Engineer: The target is TorT, a periplasmic protein of the TMAO reductase system in Alphaproteobacteria. Its site combines several helices with loops, including a stretch near the C-terminus. The binder is an 87-residue minibinder.

Target sequence: MASTAIAERIWISRVSNLVLRISKLYGAALRCSIALGAICLMMWGAPVTASPTQKARLFCVLVPHFKDEYWLSVGYGLEQEAARQNVELLLYEAGGYHARTEQIKLLNACAARGVDAILIGAVTSNHPELSQAIARIAQDVPVFGLVNELHSDALSGRVGVNWQDMGFAIGHHLRELHPKGTPPKTAVFISGPRIAGWTGPLEAGLRDGLADSAVTITGVFEDDTGLRQQLAAVETALEQHPEADFLIGSAPAVEAAIGLLAAQKRPQAPKLLSTYISHTVLRGLMNGDVLAASYDDPIGQGILAIRQAVNANASDNSEASVGPDVVLLAKGAQSVQRVRISSADYFPAID

Starting binder: MRDDERDFVRDLLAAYRRRFPRARRQLTFDEFFDILDNAEDPEDAFRLFFYHYRRGGDYEDDEYEDFFRDAFRQYRRFRRRRGLDDD

Modelled complex:
């Protein structure tokens, strides 16, 4: 295992050294040959008769973090389409939704690089410092909103969905299963951090979908969507609400809940619903561990984001929001076949 | 992630796949990296794997625990040797 990896590294190093030694020897011989050939080429005086292909465009992509799969799926779509469009990407993460200052530093660094466009999954939706940085930079480099809510008149466009619809899909599904007048049910809701621009709309949509149902949310738990934070939130939720009929959560929360419930062997376990998709949530839908999930095609959003940036002209459709439809995925439904998911080996090269 | 860090994590994932070739839960690169990146100590690396991703009794839990504790230690050592850790 480790010895195989070490042998590969040694082999690569030896090949590189051999190539360097050969090129040095070939270079000496080439310089002698070039002296004679250069006389002929200088007599011809040829400019490059074929123009080189236009240089690949360079885009910066700024996201909050890659600590859950959602942003990795977006990244997968971005890189797939960038390759098709001859676009090079610089992928940066801020370090989390708390890292506004770092995201502003990255935004400035992208502008200083002279990139052709900036795609930003903002860590905050309307903080003045971020909005001011975007407004200044957008005068020279087009800036596009990516997934997250971002309130700025300076954007050249945005790709995303309405996260209220993500919540509504779940709530409406539960209302259809448990309409007013049926036996009462309870739910706990485990969400991302309040400073994220998507969490408020998600909760509002969920509650709107549940309106006039027999289902009541009895607890709300919020934290960063990292593995540790969501596991801890689920533990607390299950301890405080041991009789909950449903757990509605982020993908990492649902992932953790599957493992916790299996280990606890409780006499009654909540049914699980996810507010977005991941590899584990998709497997859970297929095998019955997950009742339903909201799906916004994060790979498709990455694809659309590159297309929007590549096709952007100075003509401004800055308020145009493009995005896939929100779909409810239920256990056993044909809609599960439409789910796009990243390759098992994918991870972006983060700069 | 730097290229050398990605290669190192890829090698550890390859070791996972060789150690547990019939595991019902084969980890993606991002799932494997997220365990190492999120864990605070070796026991935590196993705990995160166990609750988030482990699905079934294809191998004994202590075999997985031994692997993830060791993989986490190797990953932290790599980071310290490369100056990537501020701890």
């Amino acid at each position: 295992m480790a010895s195989t990896a070490i042998a590969e590294r040694i082999w690569i190093s030896r090949v590189s050294n051999l190539v360097l030694r050969i090129s040095k020897l070939y270079g000496a011989a080439l310089r002698c040959s070039i002296a004679l050939g250069a006389i002929c080429l200088m007599m011809w005086g040829a400019p490059v008769t074929a123009s080189p292909t236009q240089k690949a465009r360079l885009f910066c992509v700024l996201v909050p973090h890659f600590k859950d799969e959602y942003w990795l799926s977006v990244g997968y779509g971005l890189e797939q389409e960038a390759a098709r469009q001859n676009v090079e990407l610089l992928l940066y993460e801020a370090g989390g939704y708390h890292a506004r200052t770092e995201q502003i530093k990255l935004l400035n660094a992208c502008a200083a690089r002279g990139v052709d466009a900036i795609l930003i999954g903002a860590v905050t939706s309307n903080h003045p410092e971020l909005s001011q940085a975007i407004a200044r930079i957008a005068q020279d480099v087009p800036v596009f909103g990516l997934v997250n809510e971002l309130h700025s008149d300076a954007l050249s466009g945005r790709v995303g969905v309405n996260w209220q619809d993500m919540g509504f899909a779940i709530g409406h599904h539960l209302r259809e299963l448990h309409p007013k007048g049926t036996p009462p049910k309870t739910a706990v809701f485990i969400s991302g951090p309040r400073i994220a621009g998507w969490t408020g709309p998600l909760e509002a949509g969920l509650r709107d979908g549940l309106a006039d149902s027999a289902v009541t949310i009895t607890g709300v738990f919020e934290d960063d969507t990292g593995l540790r934070q969501q596991l801890a939130a689920v533990e607390t939720a299950l301890e405080q609400h041991p009789e909950a009929d449903f757990l509605i959560g982020s993908a990492p929360a649902v992932e953790a809940a599957i493992g916790l419930l299996a280990a606890q062997k409780r006499p009654q376990a909540p049914k699980l619903l996810s507010t977005y998709i991941s590899h584990t949530v998709l497997r859970g839908l297929m095998n019955g561990d997950v009742l339903a999930a909201s799906y916004d095609d994060p790979i498709g959003q990455g694809i659309l984001a590159i297309r929007q940036a590549v096709n952007a002209n100075a003509s401004d459709n800055s308020e145009a929001s493009v995005g896939p439809d929100v779909v409810l995925l239920a256990k056993g439904a044909q809609s599960v076949q439409r789910v796009r998911i990243s390759s098992a080996d994918y991870f972006p090269a983060i700069d | 992630m730097r290229d050398d860090e990605r290669d190192f994590v890829r090698d550890l994932l390859a070791a996972y796949r060789r150690r547990f070739p019939r595991a019902r839960r084969q980890l993606t690169f991002d799932e494997f990296f997220d365990i190492l990146d999120n864990a605070e100590d070796p026991e935590d690396a196993f705990r995160l794997f166990f609750y988030h991703y482990r699905r079934g009794g294809d191998y004994e839990d202590d075999e997985y625990e031994d692997f993830f504790r060791d993989a986490f230690r190797q990953y932290r050592r790599f980071r310290r040797r490369r100056g990537l850790d501020d701890d």

Analyst: Every structure and binding outcome here is computed, not measured.

Engineer: Does the variant with binder substitutions H52F and R55Y retain less affinity than the start?

Analyst: Yes, it is predicted to retain less. H52, in helix 3, and the loop residue R55 hydrogen-bond to the backbone of target L227 and E255, respectively. Phenylalanine packs more widely but cannot make that bond, and tyrosine finds no lasting partner. The pose also shifts, so neither substitution can be blamed alone. The start remains the working design.

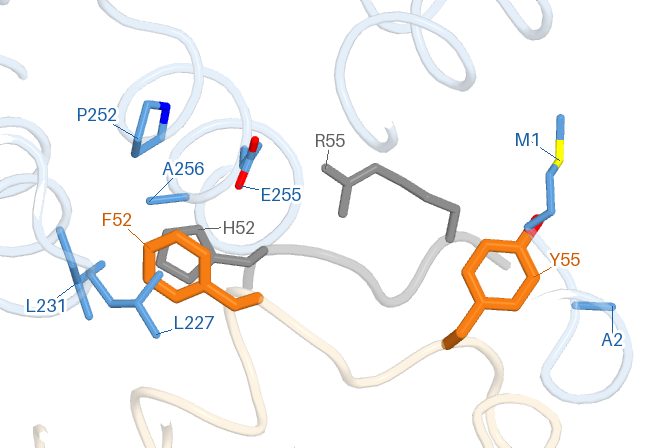
H52F and R55Y, with old side chains gray, new ones orange, and target residues including L227, P252 and E255 blue. In every panel, a dashed line is a polar contact in that particular model; the text follows the consensus of the predictions, so the two can differ.

Engineer: Describe the change in predicted affinity from T28S.

Analyst: It falls. This loop threonine rests against target H279 and A344. Serine lacks its methyl group, which may matter for packing, but the variant has no reliable pose to confirm that.

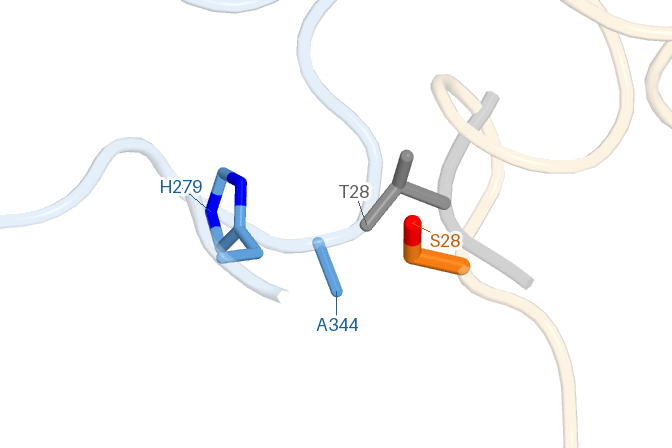
T28S beside target H279 and A344.

Engineer: Were the binder to carry R25L, how would it fare?

Analyst: Likely far worse than the working design. R25, in a loop, hydrogen-bonds to target T280 while lying near the like-charged R283. The variant cannot be placed confidently; perhaps losing the polar contact outweighs any relief from repulsion.

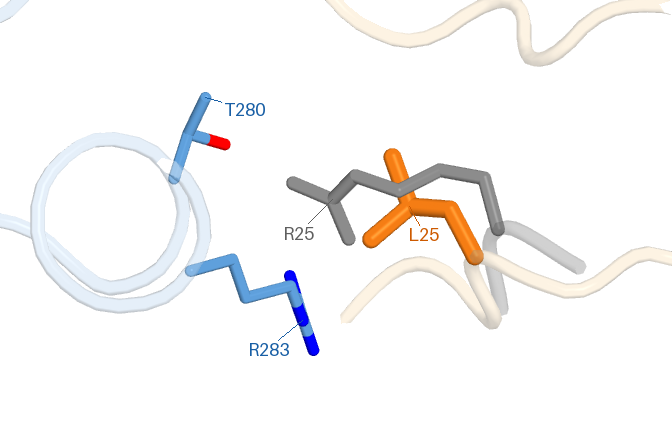
R25L overlaid on the earlier pose, with target T280 and R283.

Engineer: Is E40D with L48V harmful or helpful?

Analyst: Very harmful, the prediction suggests. The binder's loop residue E40 forms a salt bridge with target R228, and L48 in helix 3 lies against target L227 and R228. Both replacements are shorter and may not reach, though the pose is uncertain and their effects are inseparable.

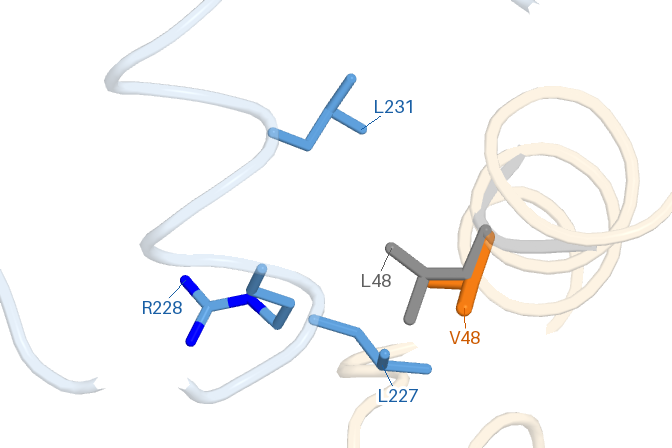
L48V overlaid on the earlier pose, with target L227, R228 and L231.

Engineer: Does the Q26W variant retain less affinity?

Analyst: No, predicted affinity is about the same. The loop glutamine has no stable target contact, and tryptophan only grazes target R283, apparently burying too little to help. It is not kept.

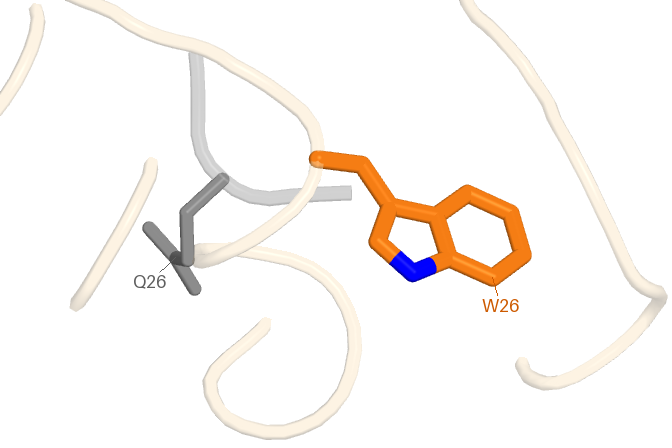
Q26W, with no target residue near enough to draw.

Engineer: How does predicted affinity change with R6L and D44L?

Analyst: It falls sharply. R6, in helix 1, brushes target F347, P348 and A349, while D44, in helix 3, brushes target R228. Such light contacts do not explain the loss, and no dependable pose emerges.

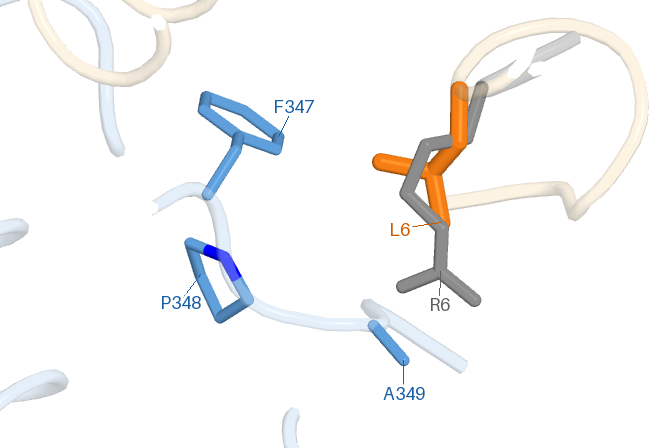
R6L overlaid on the earlier pose, with target F347, P348 and A349.

Engineer: How would a binder carrying R18W fare?

Analyst: Likely worse. R18, in helix 1, has no persistent target partner, and the variant's placement is uncertain, so contacts leave this unexplained.

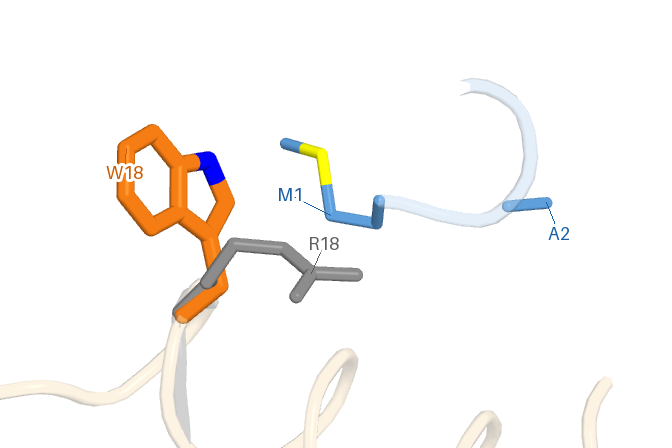
R18W overlaid on the earlier pose, with target M1 and A2.

Engineer: Are Y51L and Y53R together harmful or helpful?

Analyst: Very harmful, by prediction. Both sit in helix 3, where Y51 covers target L231, G259 and L260, and Y53 skims target L227, E255 and T280. Losing the aromatic rings could cost packing, but there is no trustworthy pose, and either substitution could be responsible.

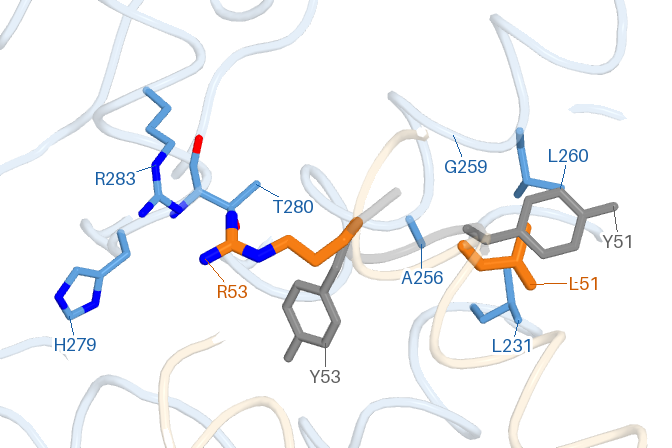
Y51L and Y53R overlaid on the earlier pose, with target residues including L231, L260 and T280.

Engineer: Does the F33M variant retain less affinity?

Analyst: Yes, far less is predicted. F33, in helix 2, meets target F347. Flexible methionine may be a poor substitute in that pairing of aromatic rings, although its own placement is unresolved.

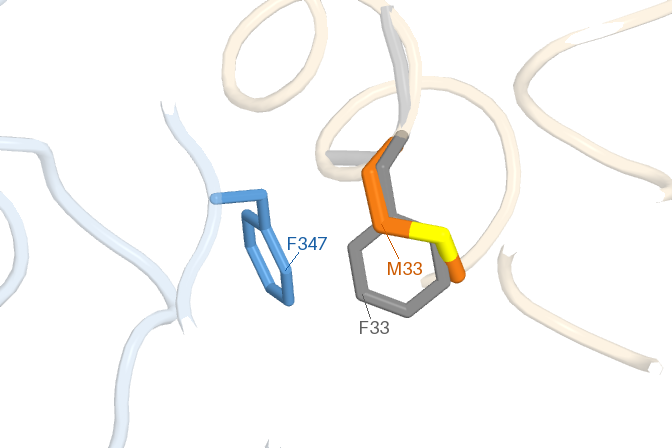
F33M overlaid on the earlier pose, with target F347.

Engineer: Describe what Y51F does to predicted affinity.

Analyst: It drops steeply, and the pose becomes unreliable. Phenylalanine keeps the ring that lies on target L231, G259 and L260, removing only the hydroxyl. That implicates the hydroxyl, which leucine also lacks, though the contacts show no hydrogen bond to explain why.

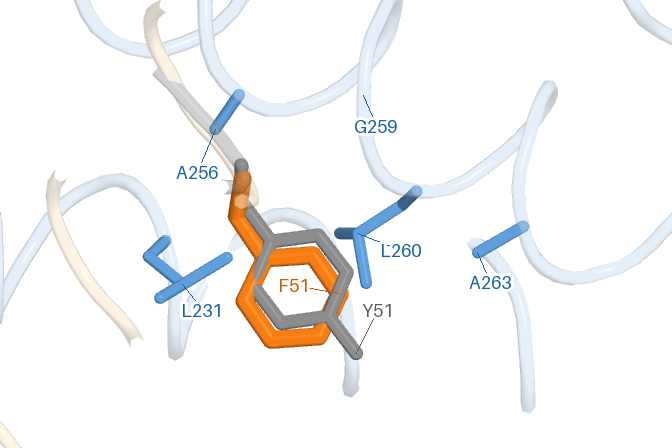
Y51F overlaid on the earlier pose, with target residues including L231, G259 and L260.

Engineer: Were the binder to carry D30Q, how would it fare?

Analyst: Likely better. D30, in helix 2, touches target L72 but puts a negative charge near target E69. Neutral glutamine keeps the L72 contact, adds packing against target Y346 and hydrogen-bonds to target S342. Less repulsion and longer reach plausibly both contribute. This becomes the working design.

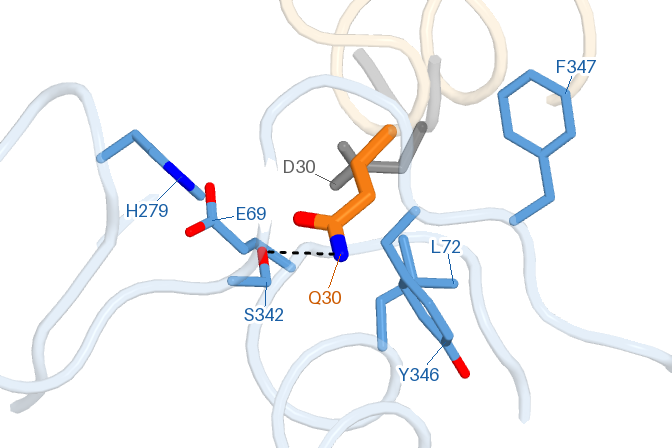
D30Q among target residues including E69, L72, S342 and Y346.

Engineer: On that background, is T28S harmful or helpful?

Analyst: Harmful, the prediction says. Serine stays against target A344 and bonds to its backbone, but loses target H279. Binder R6 and Q30 gain hydrogen bonds to the target backbone, while E31 loses its bond to target T280 and D34 its contact with target L227. The new bonds seemingly fail to compensate, so threonine stays.

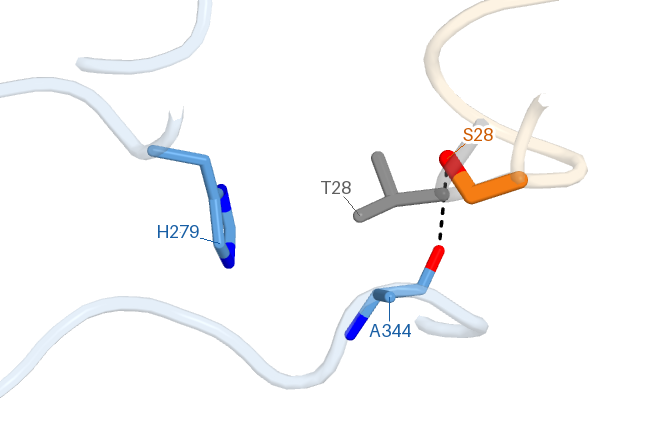
T28S with target H279 and A344.

Engineer: Does the variant with D34P and D37R retain less affinity?

Analyst: No, it is predicted to hold more. In helix 2, D34 touches only target L227, whereas proline also meets K67, D68 and L72. The charge reversal at binder position 37 trades a salt bridge with target K67 for one with E93. Binder Q30 also gains contacts with target E69 and S73. Either substitution could drive the gain, and both are carried forward.

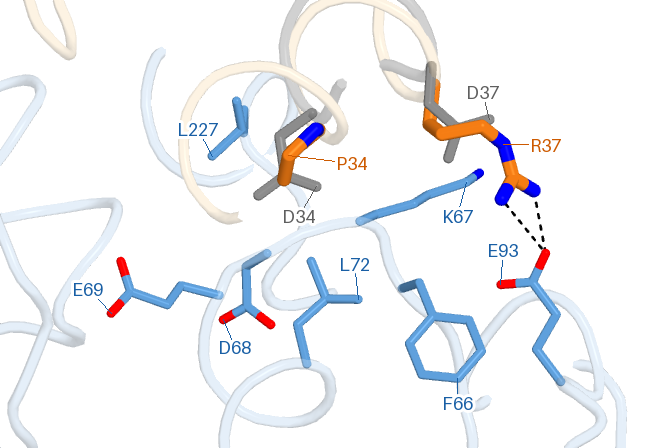
D34P and D37R with target residues including K67, L72, E93 and L227.

Engineer: With those in place, describe the change from T28S.

Analyst: Predicted affinity falls. Serine again keeps target A344 and loses H279. It does worse on every background tried, suggesting that threonine's methyl supports packing or loop shape. T28 stays.

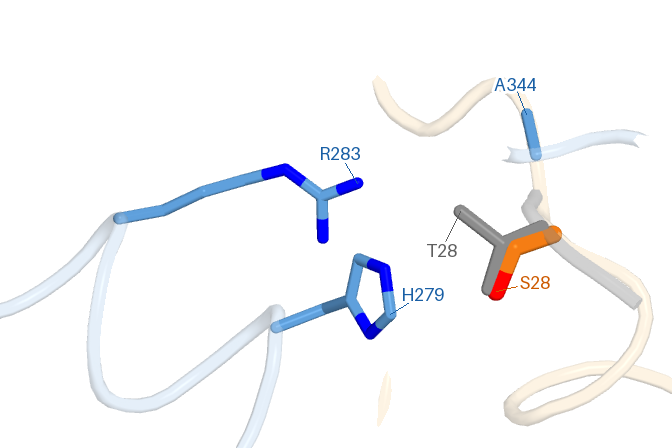
T28S near target H279, R283 and A344.

Engineer: How would the working design fare with P34L?

Analyst: Likely better. Leucine keeps target K67, D68 and L72 and exchanges L227 for F347. It probably suits this partly hydrophobic patch, and generally fits a helix better than proline. Elsewhere, binder R2 gains a salt bridge with target D351, while binder R17 loses one with D345. P34L is kept.

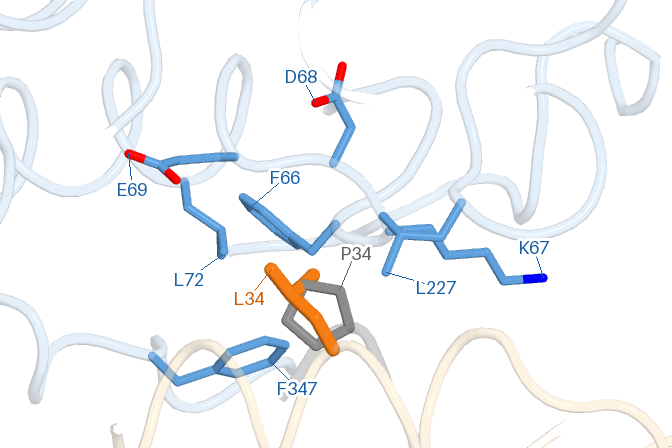
P34L among target residues including K67, D68, L72 and F347.

Engineer: Is R6K harmful or helpful?

Analyst: Neither, apparently: predicted affinity is about level. Lysine preserves the hydrogen bond to the backbone of target F347 but gives up packing against P348 and A349, which suggests that packing matters little. The working design keeps R6.

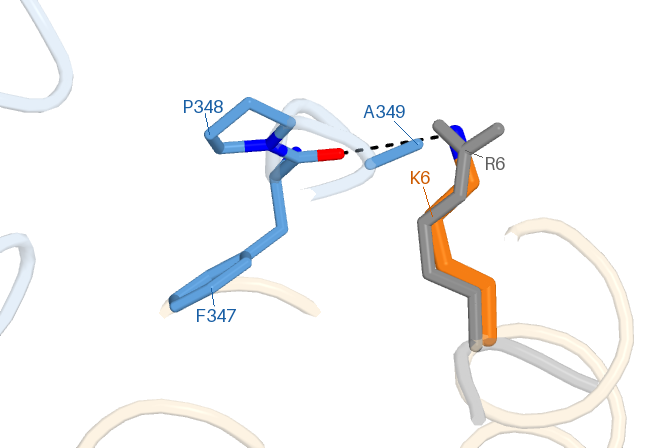
R6K beside target F347, P348 and A349.

Engineer: Which design ranks best overall?

Analyst: The one carrying D30Q, D34L and D37R, which is predicted to bind far better than the start and has a confidently modelled interface.

Its sequence: MRDDERDFVRDLLAAYRRRFPRARRQLTFQEFFLILRNAEDPEDAFRLFFYHYRRGGDYEDDEYEDFFRDAFRQYRRFRRRRGLDDD

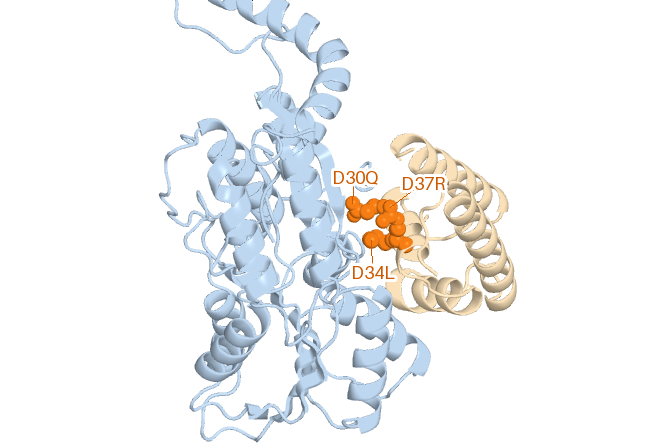
The whole complex, with the target pale blue, the binder pale orange, and the side chains from D30Q, D34L and D37R as orange spheres.

Engineer: What does this target want from a binder?

Analyst: The predictions favor hydrophobic side chains on helix 2 around target F347: F29, an aromatic F33 and leucine at 34. They favor neutral glutamine at 30, bonding to target S342 and nearby backbone, over an acid beside target E69. Arginine at 37 pairs with target E93, though its benefit is not isolated.

On helix 3, L48, Y51 and H52 cover the target surface around L227 and L231, with tyrosine specifically preferred at 51. Binder E40 and D44 pair with target R228, and binder R47 with target E235. The loop before helix 2 does best with arginine at 25 and threonine at 28, while position 26 tolerates tryptophan. Position 6 accepts arginine or lysine.

The predictions argue against trimming T28 or Y51, removing the ring at 33, shortening 40 and 48 together, or making R18 or R25 hydrophobic. They also disfavor the paired hydrophobic replacements at 6 and 44 and the aromatic ones at 52 and 55.